The starting design is a 64-residue minibinder against C-type lectin lectoxin-Phi1-like, a protein from Percomorphaceae.

Target: MSTNVENNVTLSQQVIDAYCPKIENTGRYCKPCQIGWLSYLSSCYAVSNPDPRHQKTWEEAQENCRAKNSDLAVIVNEDENKFISDNSWITPGTNGYWIGLRAEDRKWKWIDGSDLTKKSWMTQNPYNSYCVISVKNKGWKSVNCGNKNGWICKKAALSV

Starting binder: MTVEELFEKAKNVTTKQELFKVRWEMTELFEESNKTDPKLSKKFIEIDKEADKKKKELDKKEKQ

Predicted starting complex, target first:
Amino acid sequence: MSTNVENNVTLSQQVIDAYCPKIENTGRYCKPCQIGWLSYLSSCYAVSNPDPRHQKTWEEAQENCRAKNSDLAVIVNEDENKFISDNSWITPGTNGYWIGLRAEDRKWKWIDGSDLTKKSWMTQNPYNSYCVISVKNKGWKSVNCGNKNGWICKKAALSV
Amino acid sequence: MTVEELFEKAKNVTTKQELFKVRWEMTELFEESNKTDPKLSKKFIEIDKEADKKKKELDKKEKQ
């Protein structure tokens, strides 16, 4: 049994149980991502598509992701953008999926504080109270942050 | 829905959109589950493996 000090890794028991559910009294089955989360490179994604009445505003969606030890997705390159588009369907009552991008100080800013650098991904101007949804095969669109949408949580995969 | 119903749903997916819905349902049901119950965890692992199998089959169908 490892100790926290020797491994220099501190994980809550709740996180361990989520990534490594028990399969025996003493055995666990561990994956880089929790059951149901999609794996892409070093990250895990939950594409949240509840019934329309349970869709969330941008802020509510961010709170949901943070409760799952994650945040709204920060998308760093075109391959990741394609992965998200390929895995996020538009269904009746679902207009798109919140990502971690919003208008701030007349710029599109990621929730990590960085500016959007690939301007071709957002042709709309960053007006106050506007946030960004990803729409499968149609790119990103800005809509009012108070609208209700699906959302995408992203977190780091568990190291093997 | 029950874990058993979700497993049956996973076995019967025929499109990537159906698989997408199964994965969302897996996240919700697993989040609320007792992750230290080995019998329950094995059921979720079986569903996860079935979903991965279906993804591979569906990806292959889209190859031209």

The binder docks through its second and third helices and the loop between them. On helix 2, F20 sits among target V47, N49, S88, W89 and Y97, and E28 forms a salt bridge with target K68. Binder M26, F30 and F44 gather around target I35. Loop residue K35 lies against target D17 and A18, while helix 3 runs along target P21 to E24 and pairs its D48 with target K31.

All structures and binding outcomes here are computed, and none is measured.

## Trial 1: S41Y, D48I

If the binder takes S41Y and D48I, its complex with the target is predicted to form far less readily. On helix 3, S41 hydrogen-bonds to the backbone of target K22. Tyrosine gives that up and reaches target I35, while I48 trades the target K31 salt bridge for contact with I35 too. Binder F30 loses target P21, so crowding is a plausible cause. Neither edit is kept.

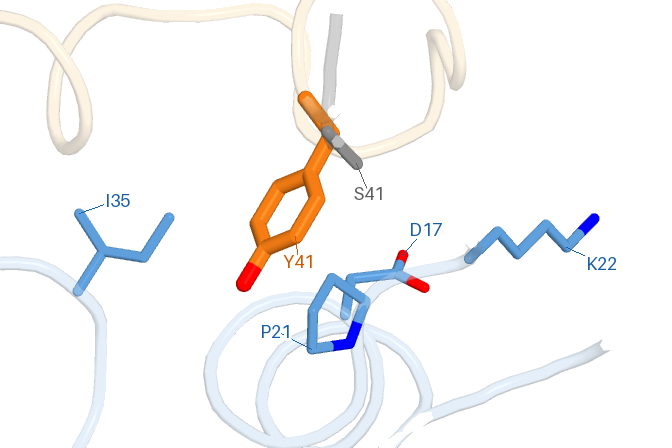
S41Y near target P21, K22 and I35, with the old side chain gray, the new one orange and target residues blue. Only one of the repeated predictions is pictured each time, with dashes for its possible hydrogen bonds; the discussion ignores those that don't recur across predictions.

## Trial 2: F30M, I45V

Consider F30M with I45V. Relative to the working design, still the starting sequence, predicted affinity is lowered. On helix 2, F30 spans target A18, P21 and I35, whereas methionine reaches only I35. On helix 3, V45 keeps target Y29 and adds P21, I23 and I35. I suspect the missing ring, though the edits are not separated here.

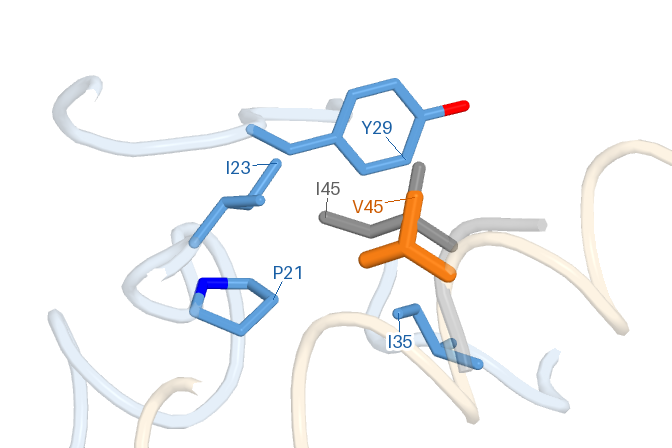
I45V among target P21, I23, Y29 and I35.

## Trial 3: F20E, E28A, F30I, K35A

Here's my read on F20E, E28A, F30I and K35A: probably a large loss in predicted affinity. No reliable docked arrangement emerges, so there are no new contacts to inspect. Chemically, the set puts a charge into a largely hydrophobic pocket, removes the partner of target K68 and trims the side chains facing target A18. Any of these could contribute.

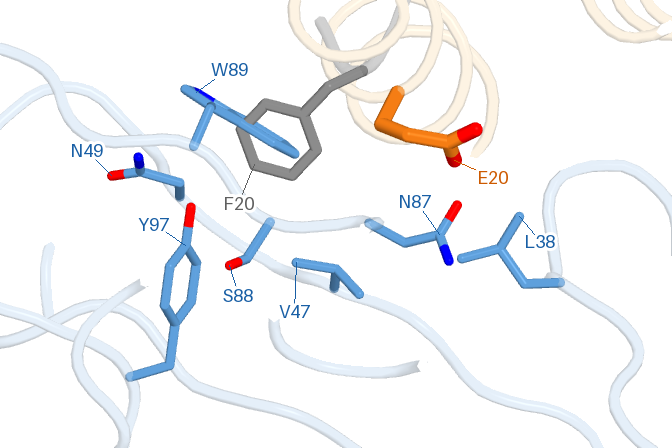
F20E shown with target V47, N49, S88, W89 and Y97.

## Trial 4: F44W

F44W, compared with the working design, is predicted to preserve affinity. Both rings lie against target I35 from helix 3, and the larger indole finds no additional partner. F44 stays.

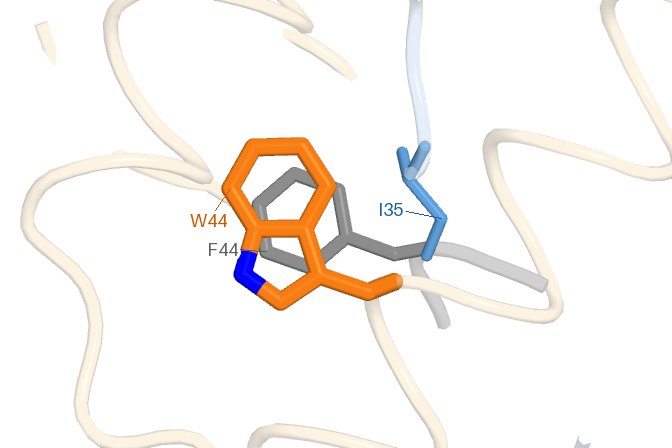
F44W beside target I35.

## Trial 5: R23E, P38F, I45V, D48N

With R23E, P38F, I45V and D48N, the complex is expected to form less readily. On helix 2, R23 rests against target L38, which the shorter glutamate only grazes. F38 keeps proline's partners, target K22 to E24, and V45 adds target P21 and I23. N48 exchanges the salt bridge for contact with target I35. Binder K16 also loses target W89, and F20 loses target V47 and N49, so a loosened helix 2 may be the cost.

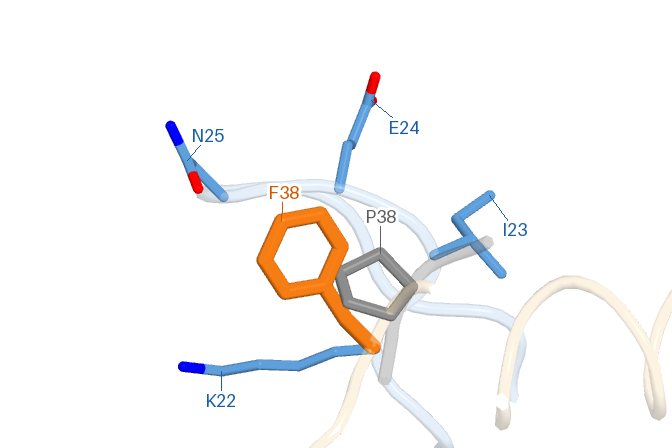
P38F along target K22, I23, E24 and N25.

## Trial 6: K16R, F20M, P38Y, D48Q

Consider K16R, F20M, P38Y and D48Q. Against the working design, modelled affinity is raised. R16 still meets target W89, M20 retains all of phenylalanine's pocket partners, and Y38 still covers target K22 to E24. Q48 abandons the salt bridge but touches target I35 and hydrogen-bonds to the backbone of target G36. Binder K35 and S41 lose their hydrogen bonds to target K22.

Glutamine's reach may help, as may methionine's ability to mold itself to a pocket, but no single edit can take the credit. All four are carried forward.

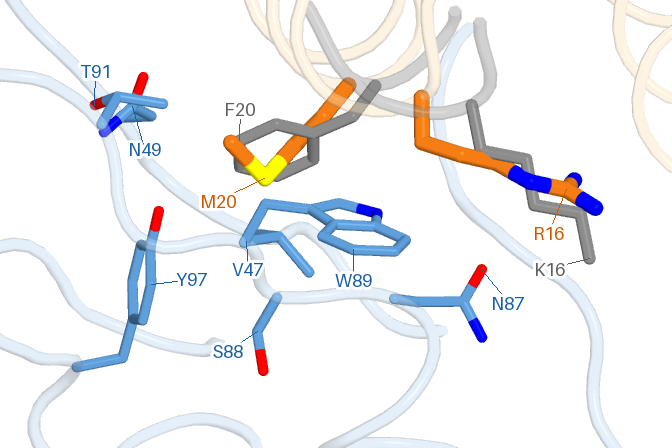
F20M and K16R near target V47, N49, S88, W89 and Y97.

## Trial 7: T27V

My read on T27V: probably a gain in predicted affinity. In the middle of helix 2, threonine touches only target G36, while valine also reaches target W37, A46 and K68. Binder W24 shifts from target N49 and P50 toward A46 and K68.

The two side chains are nearly the same shape, with a methyl replacing a hydroxyl. Burying a hydroxyl without a partner is costly, which likely explains why this patch prefers valine. T27V joins the working design.

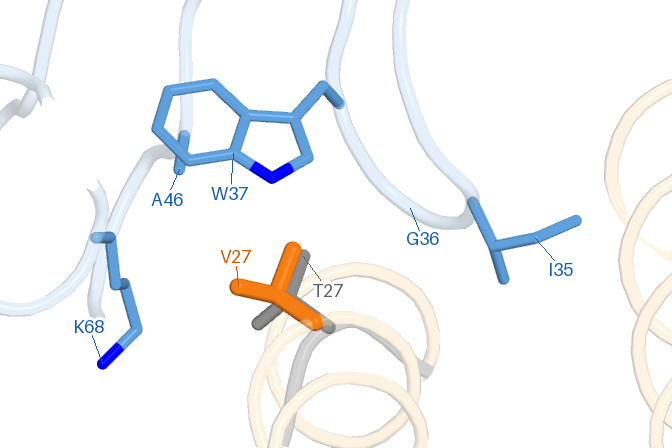
T27V against target G36, W37, A46 and K68.

## Trial 8: R16N, K21Q, I45E, K49R

R16N, K21Q, I45E and K49R together are predicted to leave affinity about where the working design has it. N16 keeps target W89, but Q21 loses lysine's hydrogen bond to the backbone of target N49. E45 swaps contact with target P21 and Y29 for a salt bridge to target K31, and R49 loses a faint touch on Y29. Gains and losses may cancel, and nothing is kept.

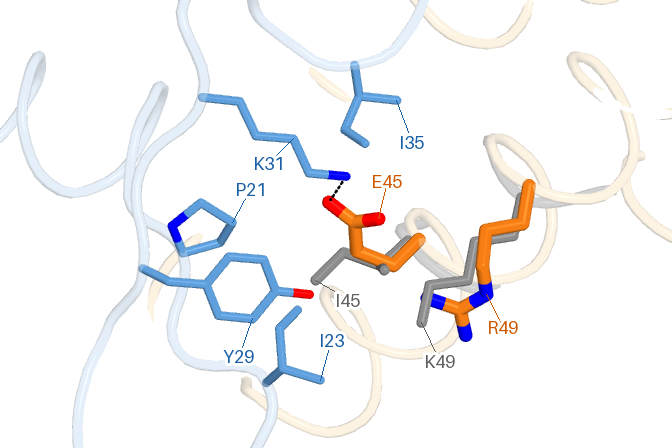
I45E and K49R near target P21, Y29 and K31.

## Trial 9: R23T, V27A, E31R, Y38Q

If the binder undergoes R23T, V27A, E31R and Y38Q, the modelled complex forms far less readily. T23 meets target G36 instead of L38. A27 keeps only G36, and binder W24 slips off target A46 and K68. R31 brings a positive charge against target K68. Q38 gains hydrogen bonds to target E24 and N25, yet these do not rescue the set. Undoing the packing gained with valine is a likely contributor.

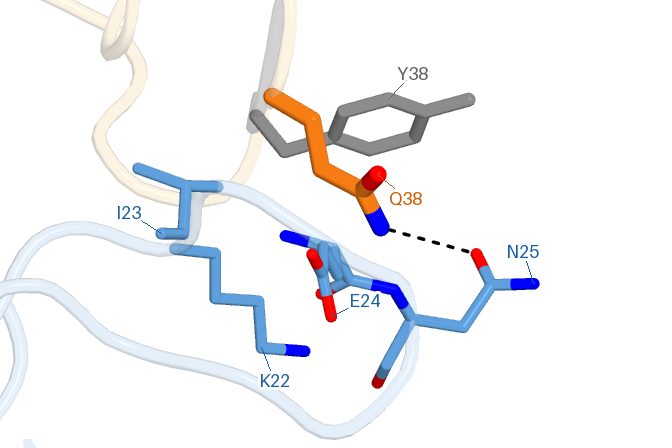
Y38Q beside target K22, I23, E24 and N25.

## Trial 10: F30Y, E31Q

Take F30Y with E31Q. Relative to the working design, predicted affinity is neither raised nor lowered. Y30 keeps target A18 and I35 and adds hydrogen bonds to the backbone of target D17 and A18. Q31 hydrogen-bonds to the backbone of target A67, which glutamate only brushes. The new bonds may merely replace bonds to water. The working design stands.

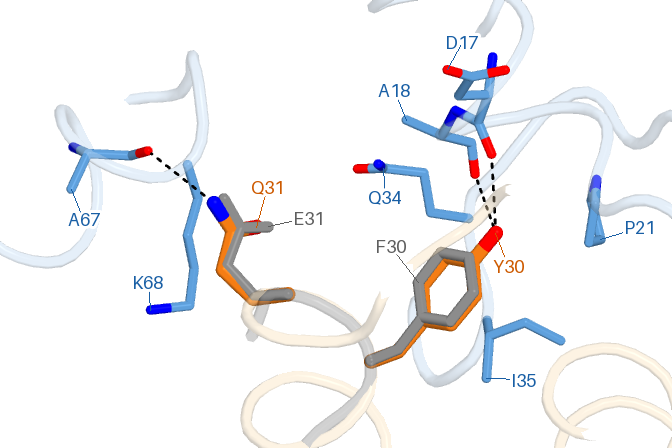
F30Y and E31Q near target D17, A18, I35, A67 and K68.

## Trial 11: R16I, Q17D, F30Y, F44L

My read on R16I, Q17D, F30Y and F44L: probably a large drop in computed affinity. I16 lets go of target W89, and D17 keeps W89 but loses target T91. Binder M20 also loses target V47, N49 and S88. Y30 now misses target I35, although L44 still touches it. Since F30Y was tolerated alongside E31Q, I lean toward the disturbed pocket around M20 as the cause.

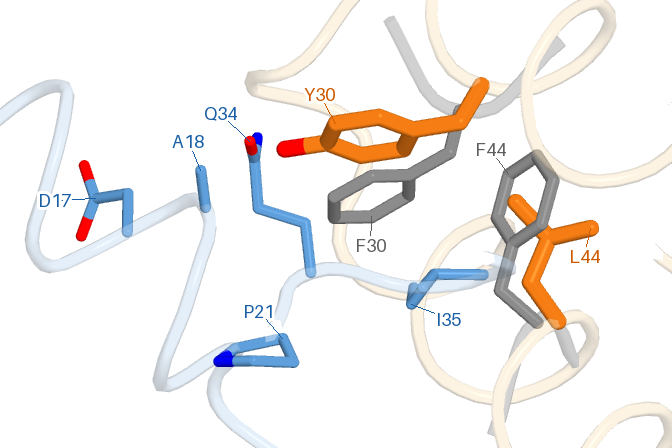
F30Y and F44L near target D17, A18 and I35.

## Trial 12: I45V, K53R

I45V with K53R, compared with the working design, is predicted to enhance affinity. V45 keeps target P21 and Y29 and adds I23, while binder S41 settles against P21 and K49 against Y29. Position 53 has no lasting target contact as either lysine or arginine.

The smaller valine may let helix 3 sit closer. However, I45V also appears in two losing sets, so its context seems to matter, and an indirect role for R53 cannot be excluded. Both edits are carried forward.

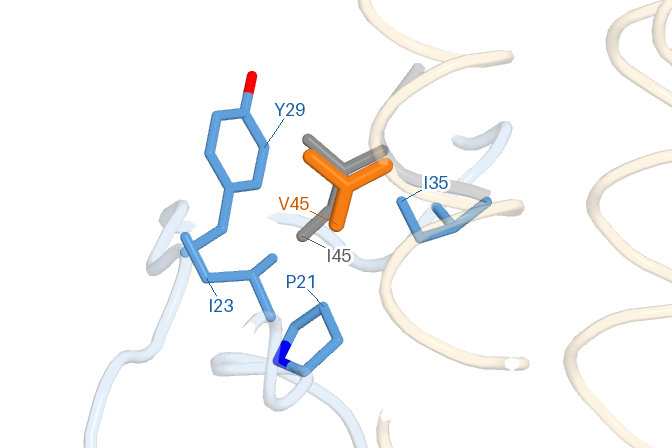
I45V with target P21, I23, Y29 and I35.

## Trial 13: R16Q

With R16Q, the complex is predicted to form about as readily as before. Glutamine lies against target W89 just as arginine does, suggesting that this contact needs no positive charge. The salt bridge from binder E28 to target K68 disappears without an evident penalty. R16 stays.

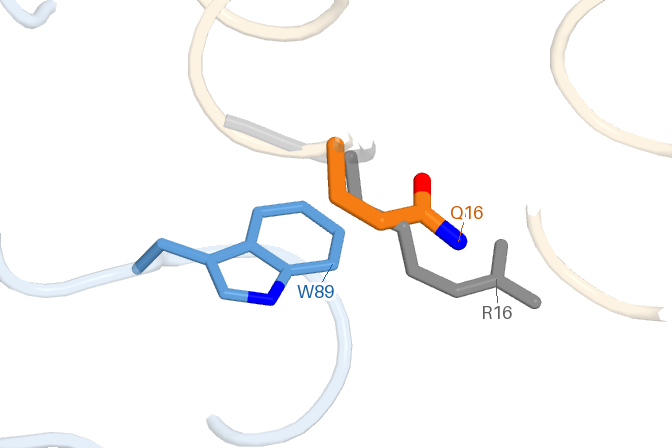
R16Q beside target W89.

## Trial 14: K21S, K35P

Consider K21S and K35P. Modelled affinity is lower than for the working design. By now, binder K21 both hydrogen-bonds to the backbone of target N49 and forms a salt bridge with target D51. Serine does neither. In the loop, proline loses target A18 and scarcely reaches D17. Either loss could account for the result.

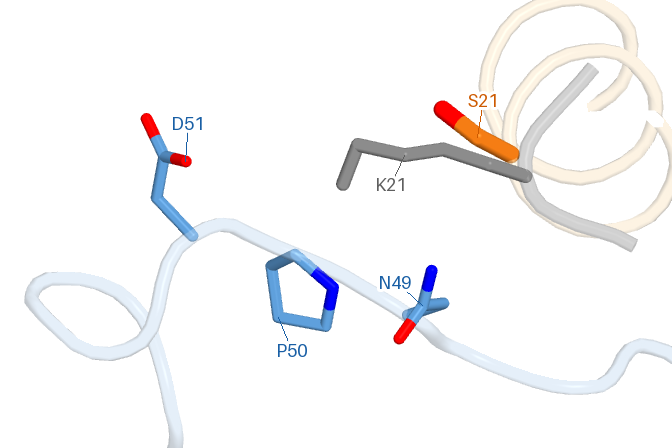
K21S near target N49, P50 and D51.

## Trial 15: F44Y

Here's my read on F44Y: probably no real difference in predicted affinity. The ring still meets target I35, and the hydroxyl finds no partner on the target. As with tryptophan, the extra atoms seem to add nothing, so F44 remains.

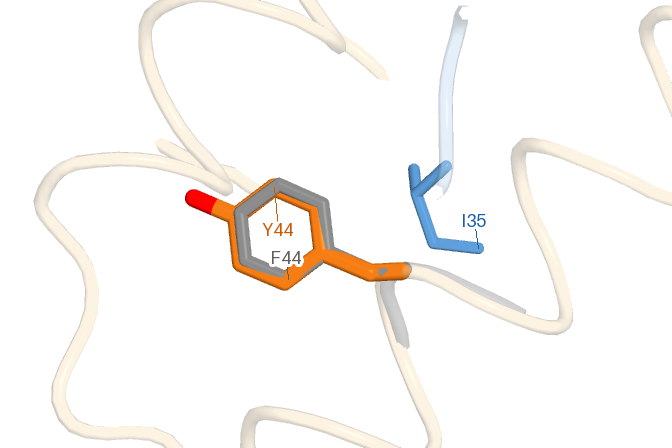
F44Y next to target I35.

## Trial 16: F30L, K35Y

F30L with K35Y is predicted to reduce affinity sharply from that of the working design. L30 only skims target A18 and I35, and Y35 loses A18 and hardly meets target D17. Further along helix 2, V27 loses target W37 and A46, and M20 loses target V47. The positions facing A18 may therefore help seat the whole helix.

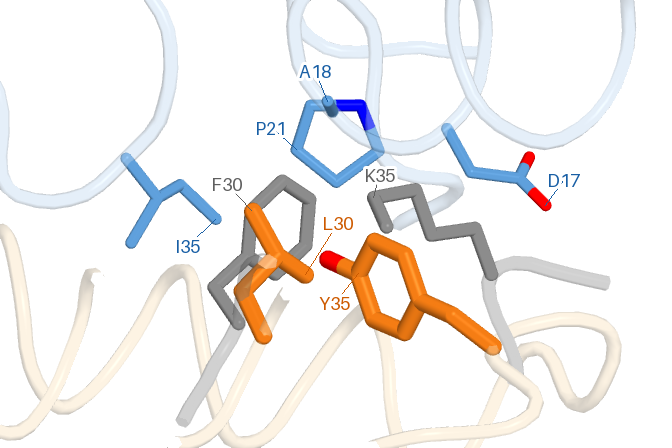
F30L and K35Y near target D17, A18 and I35.

## Trial 17: R23W, E31K, K35P, F44W

If the binder takes R23W, E31K, K35P and F44W, its complex is expected to form far less readily. W23 keeps target L38 and adds a hydrogen bond to the backbone of target G36. K31 loses glutamate's contact with target K68, plausibly through charge repulsion, and P35 loses target A18. W44 still meets target I35 and was neutral alone earlier, so the other edits are likelier causes.

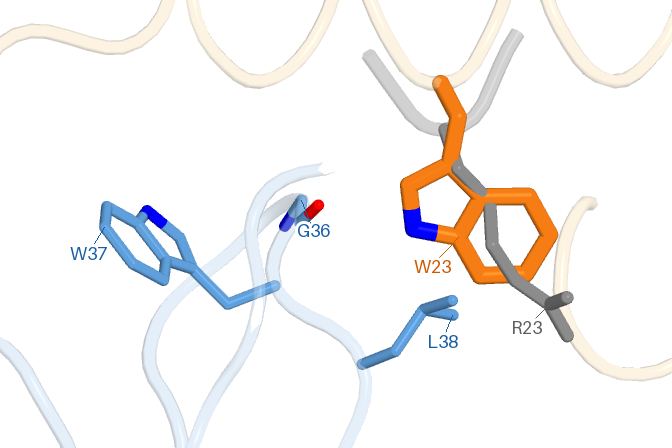
R23W beside target G36, W37 and L38.

## What the target wants

The best design overall comes from trial 12 and carries K16R, F20M, T27V, P38Y, I45V, D48Q and K53R. It is predicted to bind far better than the start, with a confidently modelled interface.

Final binder: MTVEELFEKAKNVTTRQELMKVRWEMVELFEESNKTDYKLSKKFVEIQKEADRKKKELDKKEKQ

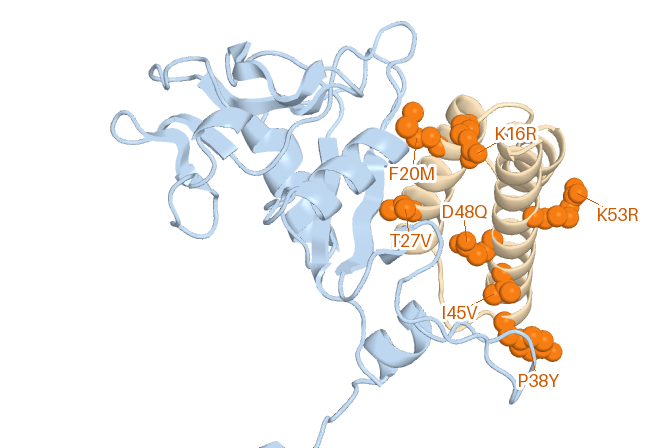
The final complex, with the target pale blue, the binder pale orange and side chains that differ from the start as orange spheres.

The predictions favor a hydrophobic face on helix 2: methionine at binder position 20 in the pocket by target W89 and Y97, W24 and valine at 27 by target A46 and K68, and an aromatic ring at 30 between target A18 and I35. Valine at 27 is the only gain traced to a single edit. On helix 3, they favor Y38 by target K22, a small residue at 41, valine at 45 by target Y29 and glutamine at 48 for the backbone of target G36, all on evidence from grouped edits. Position 44 accepts phenylalanine, tyrosine or tryptophan, and position 16 accepts arginine or glutamine.

Around the edges, the predictions favor keeping binder K21 for target D51, R23 for target L38 and K35 for target D17 and A18. They suggest avoiding a charge at 20, alanine at 27, nonaromatic residues at 30, a positive residue at 31 and bulk at 41, although each appears only alongside other edits. Extra hydrogen bonds do not reliably help, and the computed preference seems to be for close nonpolar packing that keeps both helices seated.